# Fitting a minibinder to a Mut7-C RNAse domain protein

The surface this binder covers belongs to a Mut7-C RNAse domain-containing protein from Desulfococcus. It is built from helices, a short strand and neighbouring loops, with hydrophobic side chains lying among lysines and arginines. The binder, a helical protein of 71 residues, lays its second helix across it.

Target sequence: MITTICFAVDSSLGKLCKWLRILGFDTILEDDFSASRRTALAKEGRCLLTRITALKNSPHDGRLIFIRANDPFEQLGQVITETGISIADVDLFSRCIRCNRTLSGVDRALVLNRVPDYIAETVDNFHQCAECGRIYWHGSHGNRMRRRVAQLFGLSDDNPSRQRMGDAEPG

Starting binder: QLPASEYSYRALIKLMLARMKKLAEKQGDEDFIQAIENFEDELELLDMAGDFEGLNKALRRIAEWFEKKRQ

Predicted starting complex, target first:
């Protein structure tokens, strides 16, 4: 089992939530950050991420991180640093950014009318969220995303194909 | 950052996608709704990746796709 850390983020952190899901982490976007709800989320083992100032000094046994920056990519950097996430924990593009469910491969023939013709004709690999039905694919922009993520971990992108991220994802 | 003219074109394409999605919802065309939502997700992922060349290419392809559907 490689799943390591799960998150719950307050409603002001929607872009951070999408980033964490892109990195493959189970992340709940939570509207209700009441004390009882936070206790339940902590019992699930979730690291809580918040910009709610009143919660900075929360007496939690679980992890609660007060998010300082406004930029979502800087917010992600703070989370990685404070939680000790390593590149080995990352499973890029494995989760639906809308539903938080793990994605599954889907045959091109099944998506013909649901993606642009150009994409259906030029992209080999499609993934689908079983819950919401959304179709995902990654071309050259996926490589740029991989480079951006590598920079978060201080890795060179001169030889990115040999980094664990690309080789650690079984089919 | 993107130049102001590219922000305007990006905003126009996003508005067109939103309008077409509402029309498709009114007509119950689920395959068309899913196509539009996949475009929206692609644009968001390109923006998050900082892939401005890819973003511009995607915007042009979306515009071409609309021209074909306009009939």
């Amino acid at each position: 089992m490689i799943t390591t850390i799960c998150f719950a983020v307050d409603s002001s952190l929607g872009k951070l939530c999408k980033w964490l899901r892109i990195l493959g982490f189970d992340t709940i976007l939570e509207d209700d950050f009441s004390a009882s709800r936070r206790t339940a989320l902590a019992k699930e083992g979730r690291c809580l991420l918040t910009r709610i100032t009143a919660l900075k000094n929360s007496p939690h046994d679980g992890r609660l991180i007060f998010i300082r920056a406004n930029d979502p990519f800087e917010q992600l950097g703070q989370v990685i640093t404070e939680t000790g996430i390593s590149i080995a924990d990352v499973d890029l593009f494995s989760r639906c950014i809308r539903c938080n469910r793990t994605l599954s491969g889907v045959d091109r023939a099944l998506v013909l009318n649901r993606v642009p013709d150009y994409i259906a004709e030029t992209v080999d690999n499609f993934h689908q969220c079983a819950e919401c039905g959304r179709i995902y694919w990654h071309g050259s922009h996926g490589n740029r995303m991989r480079r951006r993520v590598a920079q978060l971990f201080g890795l060179s992108d001169d030889n990115p194909s040999r980094q664990r991220m690309g080789d650690a994802e079984p089919g | 950052q993107l130049p102001a003219s590219e922000y305007s074109y990006r905003a126009l394409i996003k508005l067109m996608l939103a309008r077409m999605k509402k029309l498709a919802e009114k007509q119950g065309d689920e395959d068309f709704i899913q196509a539009i939502e996949n475009f929206e997700d692609e644009l968001e992922l390109l923006d998050m990746a900082g892939d401005f060349e890819g973003l511009n290419k995607a915007l042009r392809r979306i515009a071409e796709w609309f021209e074909k559907k306009r009939q």

Every structure and outcome here is computed, and none has been measured. Each design is made from the best one so far, called the reference, and compared with it.

## 1. What does histidine do in place of Gln34?

The binder's Gln34, in helix 2, only grazes the target's Arg114, Cys132, Gly133 and Arg134.

Result: Predicted binding is essentially unchanged, and the starting design remains the reference. Histidine hydrogen-bonds to the target's Arg114 and the backbone of Cys132. These bonds may do little more than replace bonds to water.

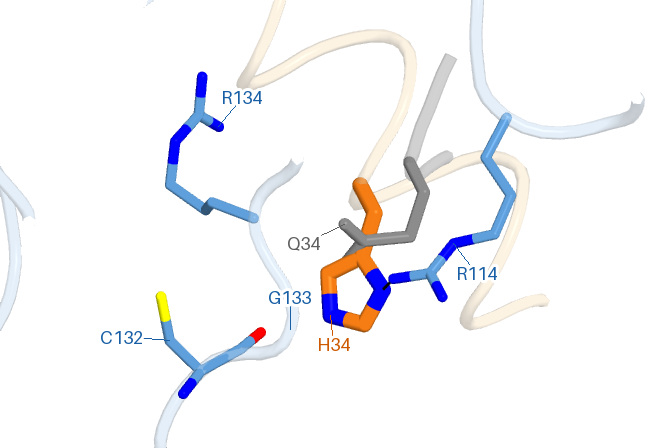
Histidine in place of Gln34 near Arg114 and Cys132, with the old side chain gray, the new one orange and target residues blue. Here and below, any dashes link polar atoms that lie close in one sampled model; only those that persist from model to model count as bonds in the text.

## 2. What about asparagine in place of Glu37 and valine in place of Asp41?

Both positions are in the binder's helix 2. Glu37 brushes the target's Arg98 and Arg134, while Asp41 forms salt bridges with them.

Result: The modelled interface improves, and this design becomes the reference. Val41 packs against the target's Arg134 and Tyr136, while Asn37 hardly reaches Arg134. The binder's Glu44 takes up a salt bridge with Arg98. Its Ala35 and Leu45 gain contact with the target's Val115 and His141 respectively, and its Asp51 leaves His141. Nonpolar packing may suit this spot better than clustered acids, but neither substitution can be credited alone.

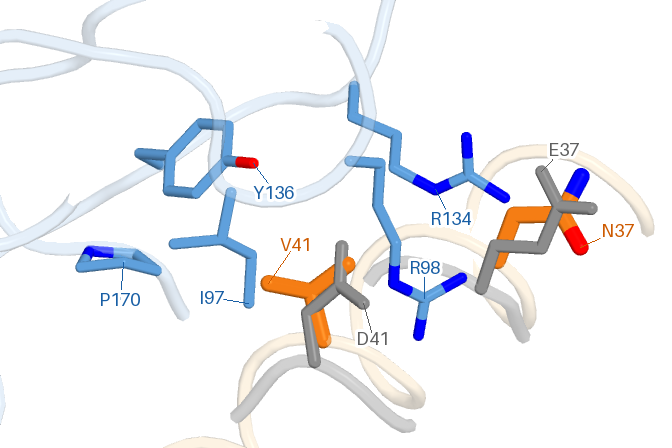
Asparagine in place of Glu37 and valine in place of Asp41, with the target's Arg98, Arg134 and Tyr136.

## 3. How does glycine fare in place of Arg61?

Arg61, in the binder's helix 3, rests against the target's Tyr118.

Result: The substitution is predicted to be harmful and is dropped. The model finds no reliable pose, so new contacts cannot be described. Glycine leaves no side chain to cover the tyrosine ring, and its flexibility may also loosen the helix.

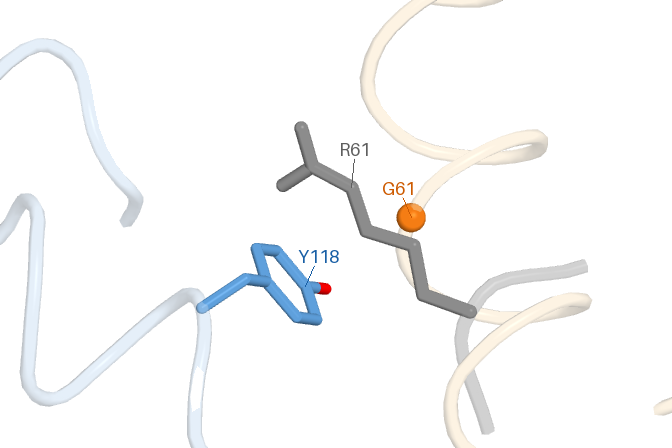
Glycine in place of Arg61, beside the target's Tyr118.

## 4. What happens with tyrosine in place of Leu45?

The binder's Leu45, in helix 2, sits among the target's Ile22, Ile97, Tyr136, His141 and Met145.

Result: Tyrosine is predicted to be tolerated, with no clear gain, so leucine stays. The ring keeps most of these partners, exchanging Met145 for the target's Phe93. Elsewhere the binder's Asn37 gains packing and Ala35 loses it. This largely hydrophobic pocket seems to accept a bigger side chain without rewarding it.

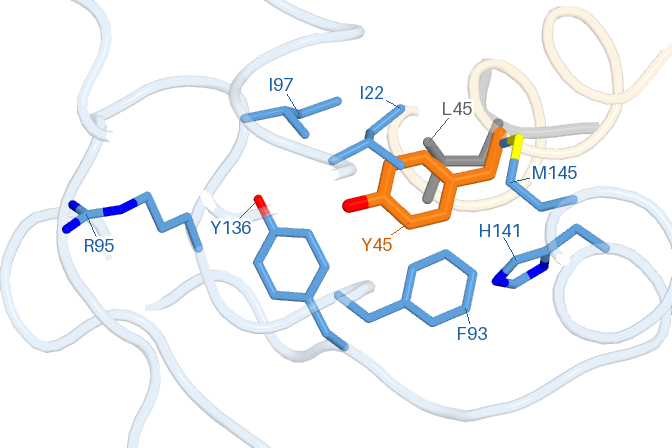
Tyrosine in place of Leu45, among the target's Ile22, Phe93, Ile97, Tyr136, His141 and Met145.

## 5. What follows from arginine in place of Glu40 and glutamate in place of Met48?

In the binder's helix 2, Glu40 skims the target's Arg98. Met48 packs against the target's Lys18, Trp19 and Ile22, and its backbone hydrogen-bonds to Arg148.

Result: Predicted binding is sharply reduced, the pose is uncertain, and the reference stands. Glutamate would bring a charge to a greasy patch, and arginine could repel the target's Arg98. Either or both may be responsible.

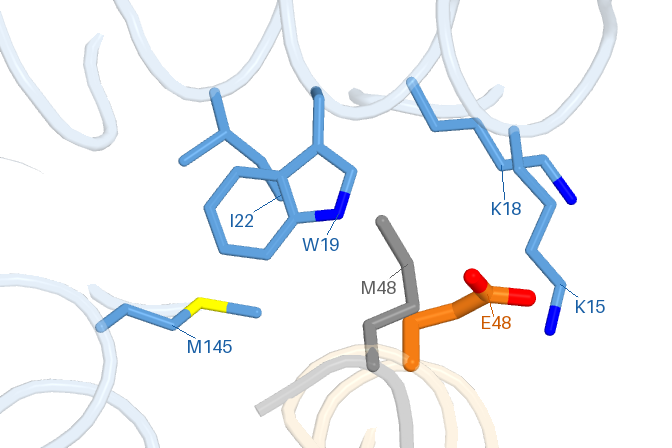
Glutamate in place of Met48, laid onto the reference pose near the target's Lys18, Trp19 and Ile22.

## 6. How does proline behave in place of Ala35?

Ala35, in the binder's helix 2, nestles against the target's Arg114 and Val115 and makes a backbone-to-backbone hydrogen bond with Arg114.

Result: Proline is predicted to be very damaging and is not kept. No dependable pose emerges. Proline lacks an amide hydrogen and tends to kink helices, so it probably disturbs this close approach to the target's loop.

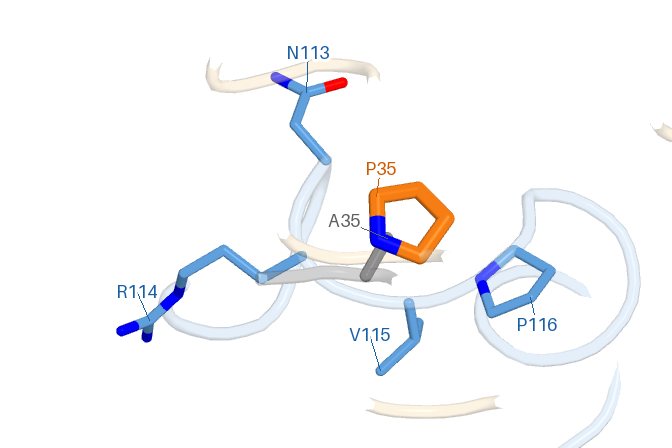
Proline in place of Ala35, laid onto the reference pose beside the target's Arg114 and Val115.

## 7. What does tryptophan do in place of Ala49?

At the end of helix 2, the binder's Ala49 touches the target's Arg144 and Met145, with a backbone hydrogen bond to Arg144.

Result: The modelled interface deteriorates badly, leaving no trustworthy pose, and alanine stays. A methyl group already reaches the target's helix here, so there is probably no room for an indole ring.

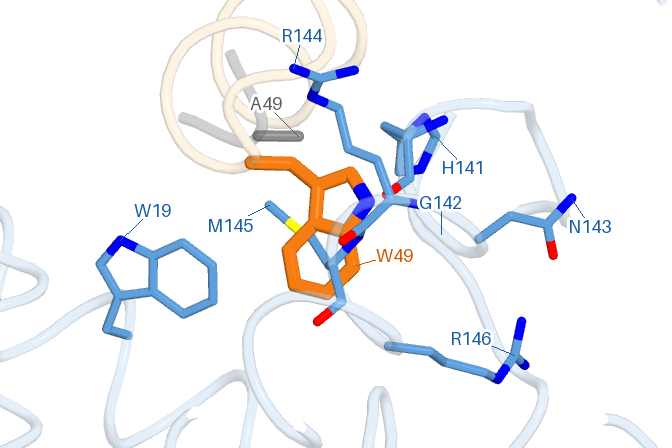
Tryptophan in place of Ala49, laid onto the reference pose near the target's Arg144 and Met145.

## 8. What about asparagine in place of Leu45 and alanine in place of Leu46?

The binder's Leu45 occupies the pocket around the target's Ile22, Ile97 and Met145. Its helix 2 neighbour Leu46 leans on the target's His141.

Result: The pair is predicted to be very harmful and is set aside. The binder has no convincing placement. One substitution puts a polar amide in the pocket and the other trims a nonpolar side chain, so lost hydrophobic packing is a likely cause, though their shares are unknown.

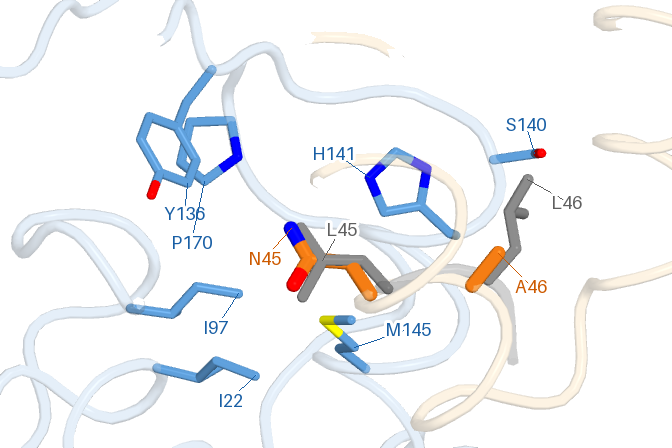
Asparagine in place of Leu45 and alanine in place of Leu46, with the target's Ile22, Ile97, His141 and Met145.

## 9. How does valine fare in place of Leu45?

Here the binder's Leu45 is changed alone, amid its target partners Ile22, Ile97, Tyr136, His141 and Met145.

Result: Predicted binding is reduced and the pose is unreliable, so leucine is retained. Valine is hydrophobic but shorter, and less at home in a helix. Since tyrosine is tolerated, the pocket seems to need reach as well as nonpolar character.

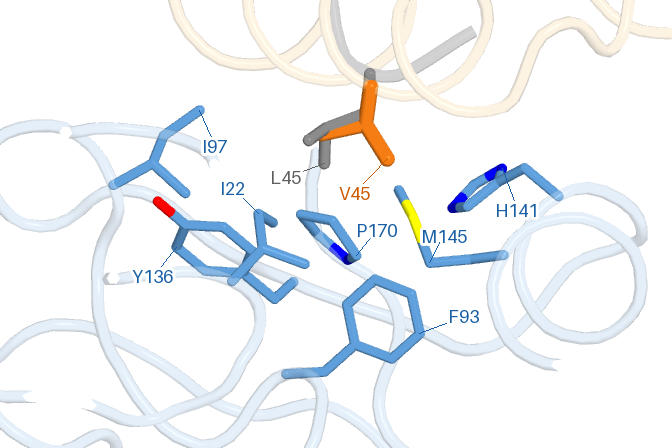
Valine in place of Leu45, among the target's Ile22, Ile97, Tyr136, His141 and Met145.

## 10. What happens with glycine in place of Asp51?

Asp51, in the binder's loop after helix 2, hydrogen-bonds to the target's Ser140 and lies against Arg144.

Result: The modelled interface deteriorates greatly, and the reference holds. With the pose unresolved, the cause is open: glycine removes a hydrogen-bond acceptor and a negative charge near arginine, and may also slacken the loop.

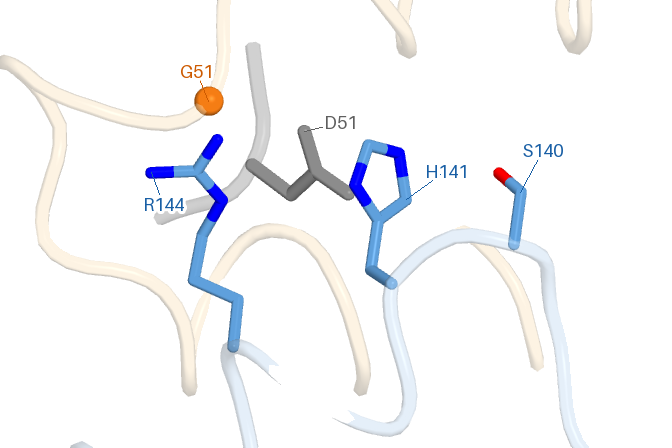
Glycine in place of Asp51, near the target's Ser140, His141 and Arg144.

## 11. What does asparagine do in place of Asp51?

This substitution keeps the approximate shape of the binder's Asp51 beside the target's Ser140 and Arg144, but makes it neutral.

Result: Asparagine is predicted to be harmful, though less so than glycine, and is not adopted. Its pose is also uncertain. Because an amide can still hydrogen-bond, the loss suggests that the negative charge itself matters.

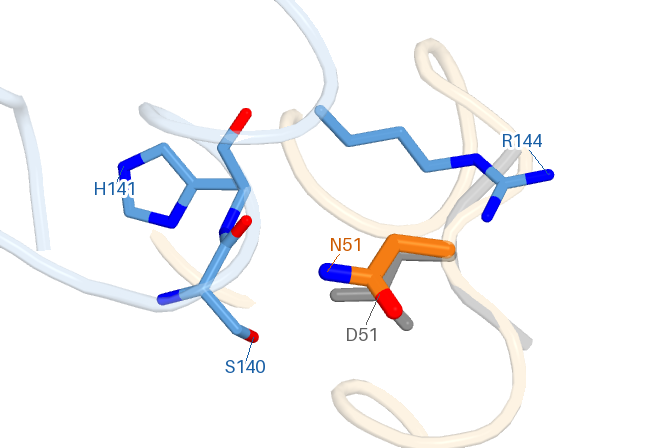
Asparagine in place of Asp51, laid onto the reference pose near the target's Ser140 and Arg144.

## 12. How does leucine behave in place of Phe39?

The binder's Phe39, in helix 2, packs against the target's Pro116 and Tyr118.

Result: Predicted binding is greatly improved, making this the new reference. Leucine keeps the Pro116 contact and gives up Tyr118, which now meets Trp65 from the binder's helix 3. The smaller side chain may let that helix settle more closely against the target.

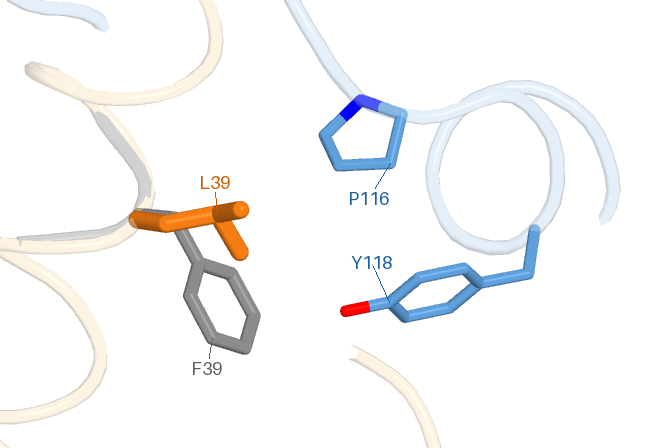
Leucine in place of Phe39, with the target's Pro116 and Tyr118.

## 13. What about arginine in place of Asp51?

In the current reference, the binder's loop residue Asp51 still lies against the target's Arg144.

Result: Reversing the charge is predicted to be highly damaging, and aspartate stays. No credible pose is found. Repulsion from Arg144 is plausible, and the glycine, asparagine and arginine outcomes all fit a preference for negative charge here.

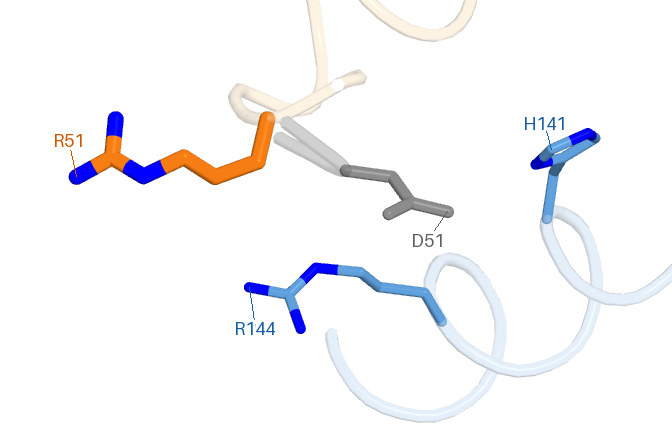
Arginine in place of Asp51, laid onto the reference pose near the target's His141 and Arg144.

## 14. What follows from tryptophan in place of Arg10 and threonine in place of Asp31?

Arg10, in the binder's helix 1, is close to the like-charged Lys15 of the target. Asp31, in helix 2, touches the target's Asn113 and forms a salt bridge with Arg114.

Result: Together they are predicted to be harmless but no real advance, so neither is kept. The pose shifts. Trp10 scarcely meets Lys15, while Thr31 hydrogen-bonds to the backbone of Asn113 and packs on the target's Val115 and Pro116. The binder's Glu30 now pairs with Arg114, but its Gln34, Ala35 and Asn38 lose contacts along that loop. Gains and losses appear to cancel.

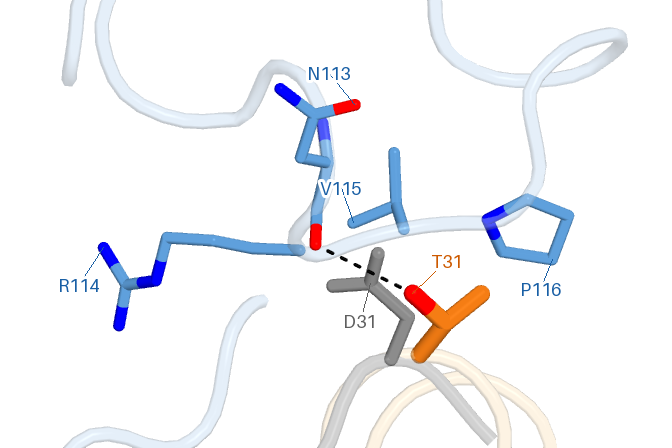
Threonine in place of Asp31 near the target's Asn113, Arg114, Val115 and Pro116, with the old binder laid onto the new pose.

## 15. How does leucine fare in place of Gly50?

Gly50, in the binder's loop after helix 2, makes only glancing contact with the target's Arg144 and Arg148.

Result: Leucine is predicted to be advantageous and joins the reference. It packs against Arg148, although the binder's Leu45 loses contact with the target's Ile97 and Tyr136. Arginine has a hydrocarbon stalk beneath its charged tip, and covering it may explain the gain.

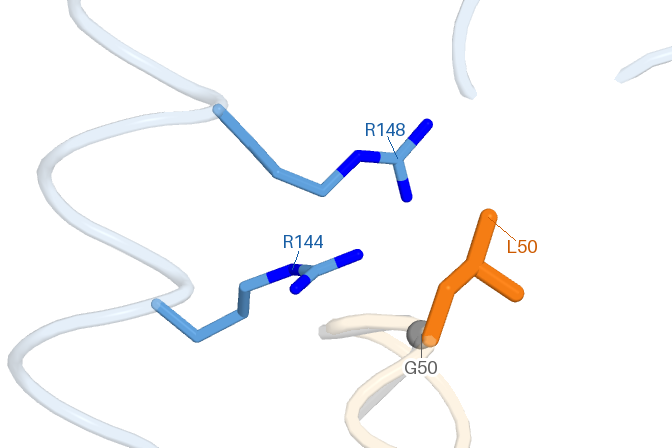
Leucine in place of Gly50, beside the target's Arg144 and Arg148.

## 16. What happens with leucine in place of Ile62?

Ile62, in the binder's helix 3, is only just in touch with the target's Tyr118.

Result: The modelled interface deteriorates severely, with no settled pose, and isoleucine remains. So faint a contact does not explain the loss. The different branching might disturb packing between the binder's own helices.

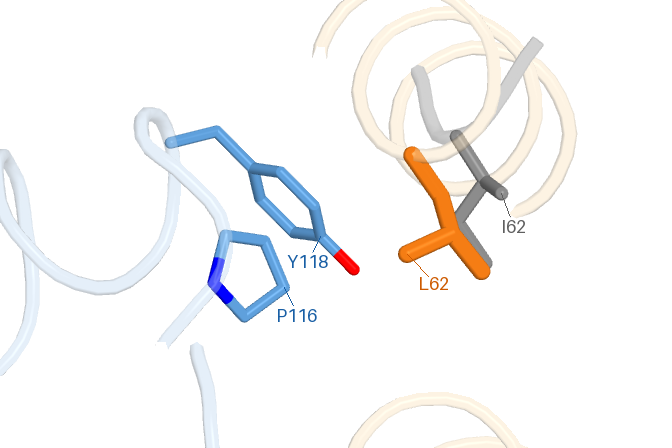
Leucine in place of Ile62, near the target's Pro116 and Tyr118.

## 17. What does serine do in place of Asn38?

The binder's Asn38, in helix 2, hydrogen-bonds to the backbone of the target's Arg114 and Ile135, and packs against Ile135 and Trp137.

Result: Serine is predicted to be helpful, and this design becomes the reference. It gives up the bond to Arg114 but keeps the other contacts, while the binder's Asn37 gains packing on the target's Arg134. A shorter polar side chain may fit more snugly against the strand.

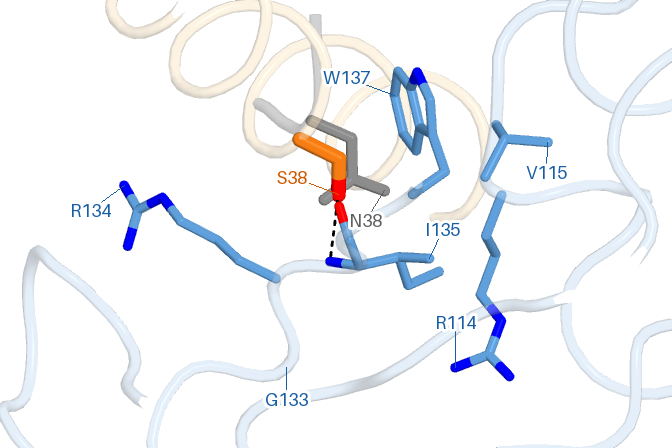
Serine in place of Asn38, with the target's Arg114, Ile135 and Trp137.

## 18. How does leucine behave in place of Arg61?

The binder's Arg61 still lies against the target's Tyr118 from helix 3.

Result: Predicted binding is much reduced, the pose is in doubt, and arginine is kept. Neither glycine nor leucine stands in for it, which suggests that the tyrosine ring favors arginine's length or its flat, positively charged tip.

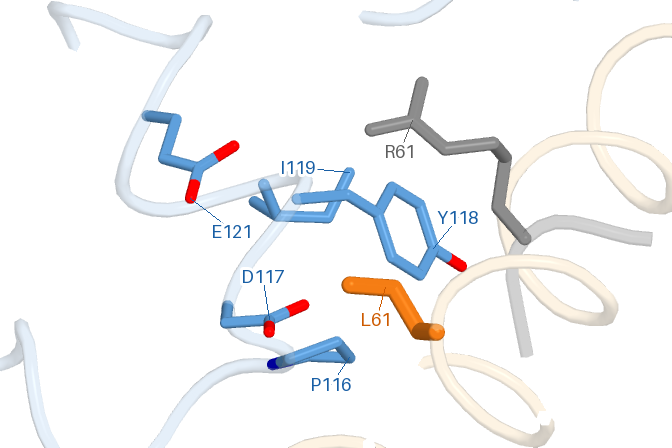
Leucine in place of Arg61, laid onto the reference pose near the target's Asp117 and Tyr118.

## The best design

Design 17 is the best overall, with a confidently modelled interface and predicted binding far better than the starting binder's. It carries Asn37, Ser38, Leu39, Val41 and Leu50.

Final binder: QLPASEYSYRALIKLMLARMKKLAEKQGDEDFIQAINSLEVELELLDMALDFEGLNKALRRIAEWFEKKRQ

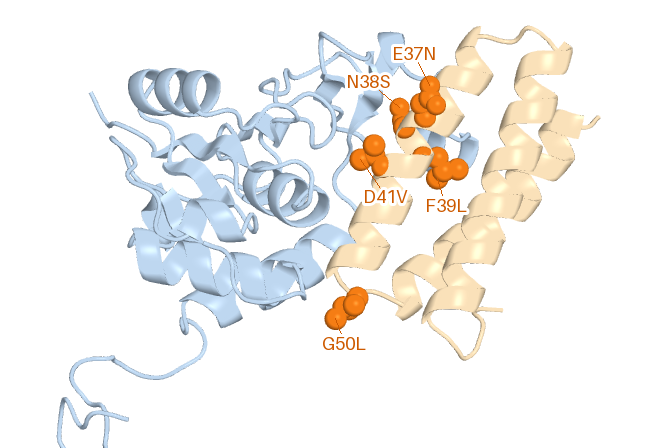
The final complex, with the target pale blue, the binder pale orange and side chains that differ from the start as orange spheres.

## What this target wants from a binder

The predictions favor a helix with a hydrophobic centre. Binder position 45 needs the reach of leucine or tyrosine into the pocket by the target's Ile22 and Ile97. Beside it, the binder's Leu46 covers His141 and its Met48 covers Trp19, though both are varied only in paired substitutions.

Along the same helix, compact side chains are favored: alanine at 35 and 49, serine at 38 to bond with the target's Ile135 backbone, and leucine rather than phenylalanine at 39 against Pro116. Valine at 41 and asparagine at 37 are favored as a pair, with the binder's Glu44 bridging the target's Lys18 and Arg98.

Beyond that helix, the models prefer leucine at 50 against the target's Arg148, aspartate at 51 beside Arg144, arginine at 61 on Tyr118, and isoleucine retained at 62. They argue against proline at 35, tryptophan's bulk at 49, a short side chain at 45, losing the negative charge at 51, and combining arginine at 40 with glutamate at 48.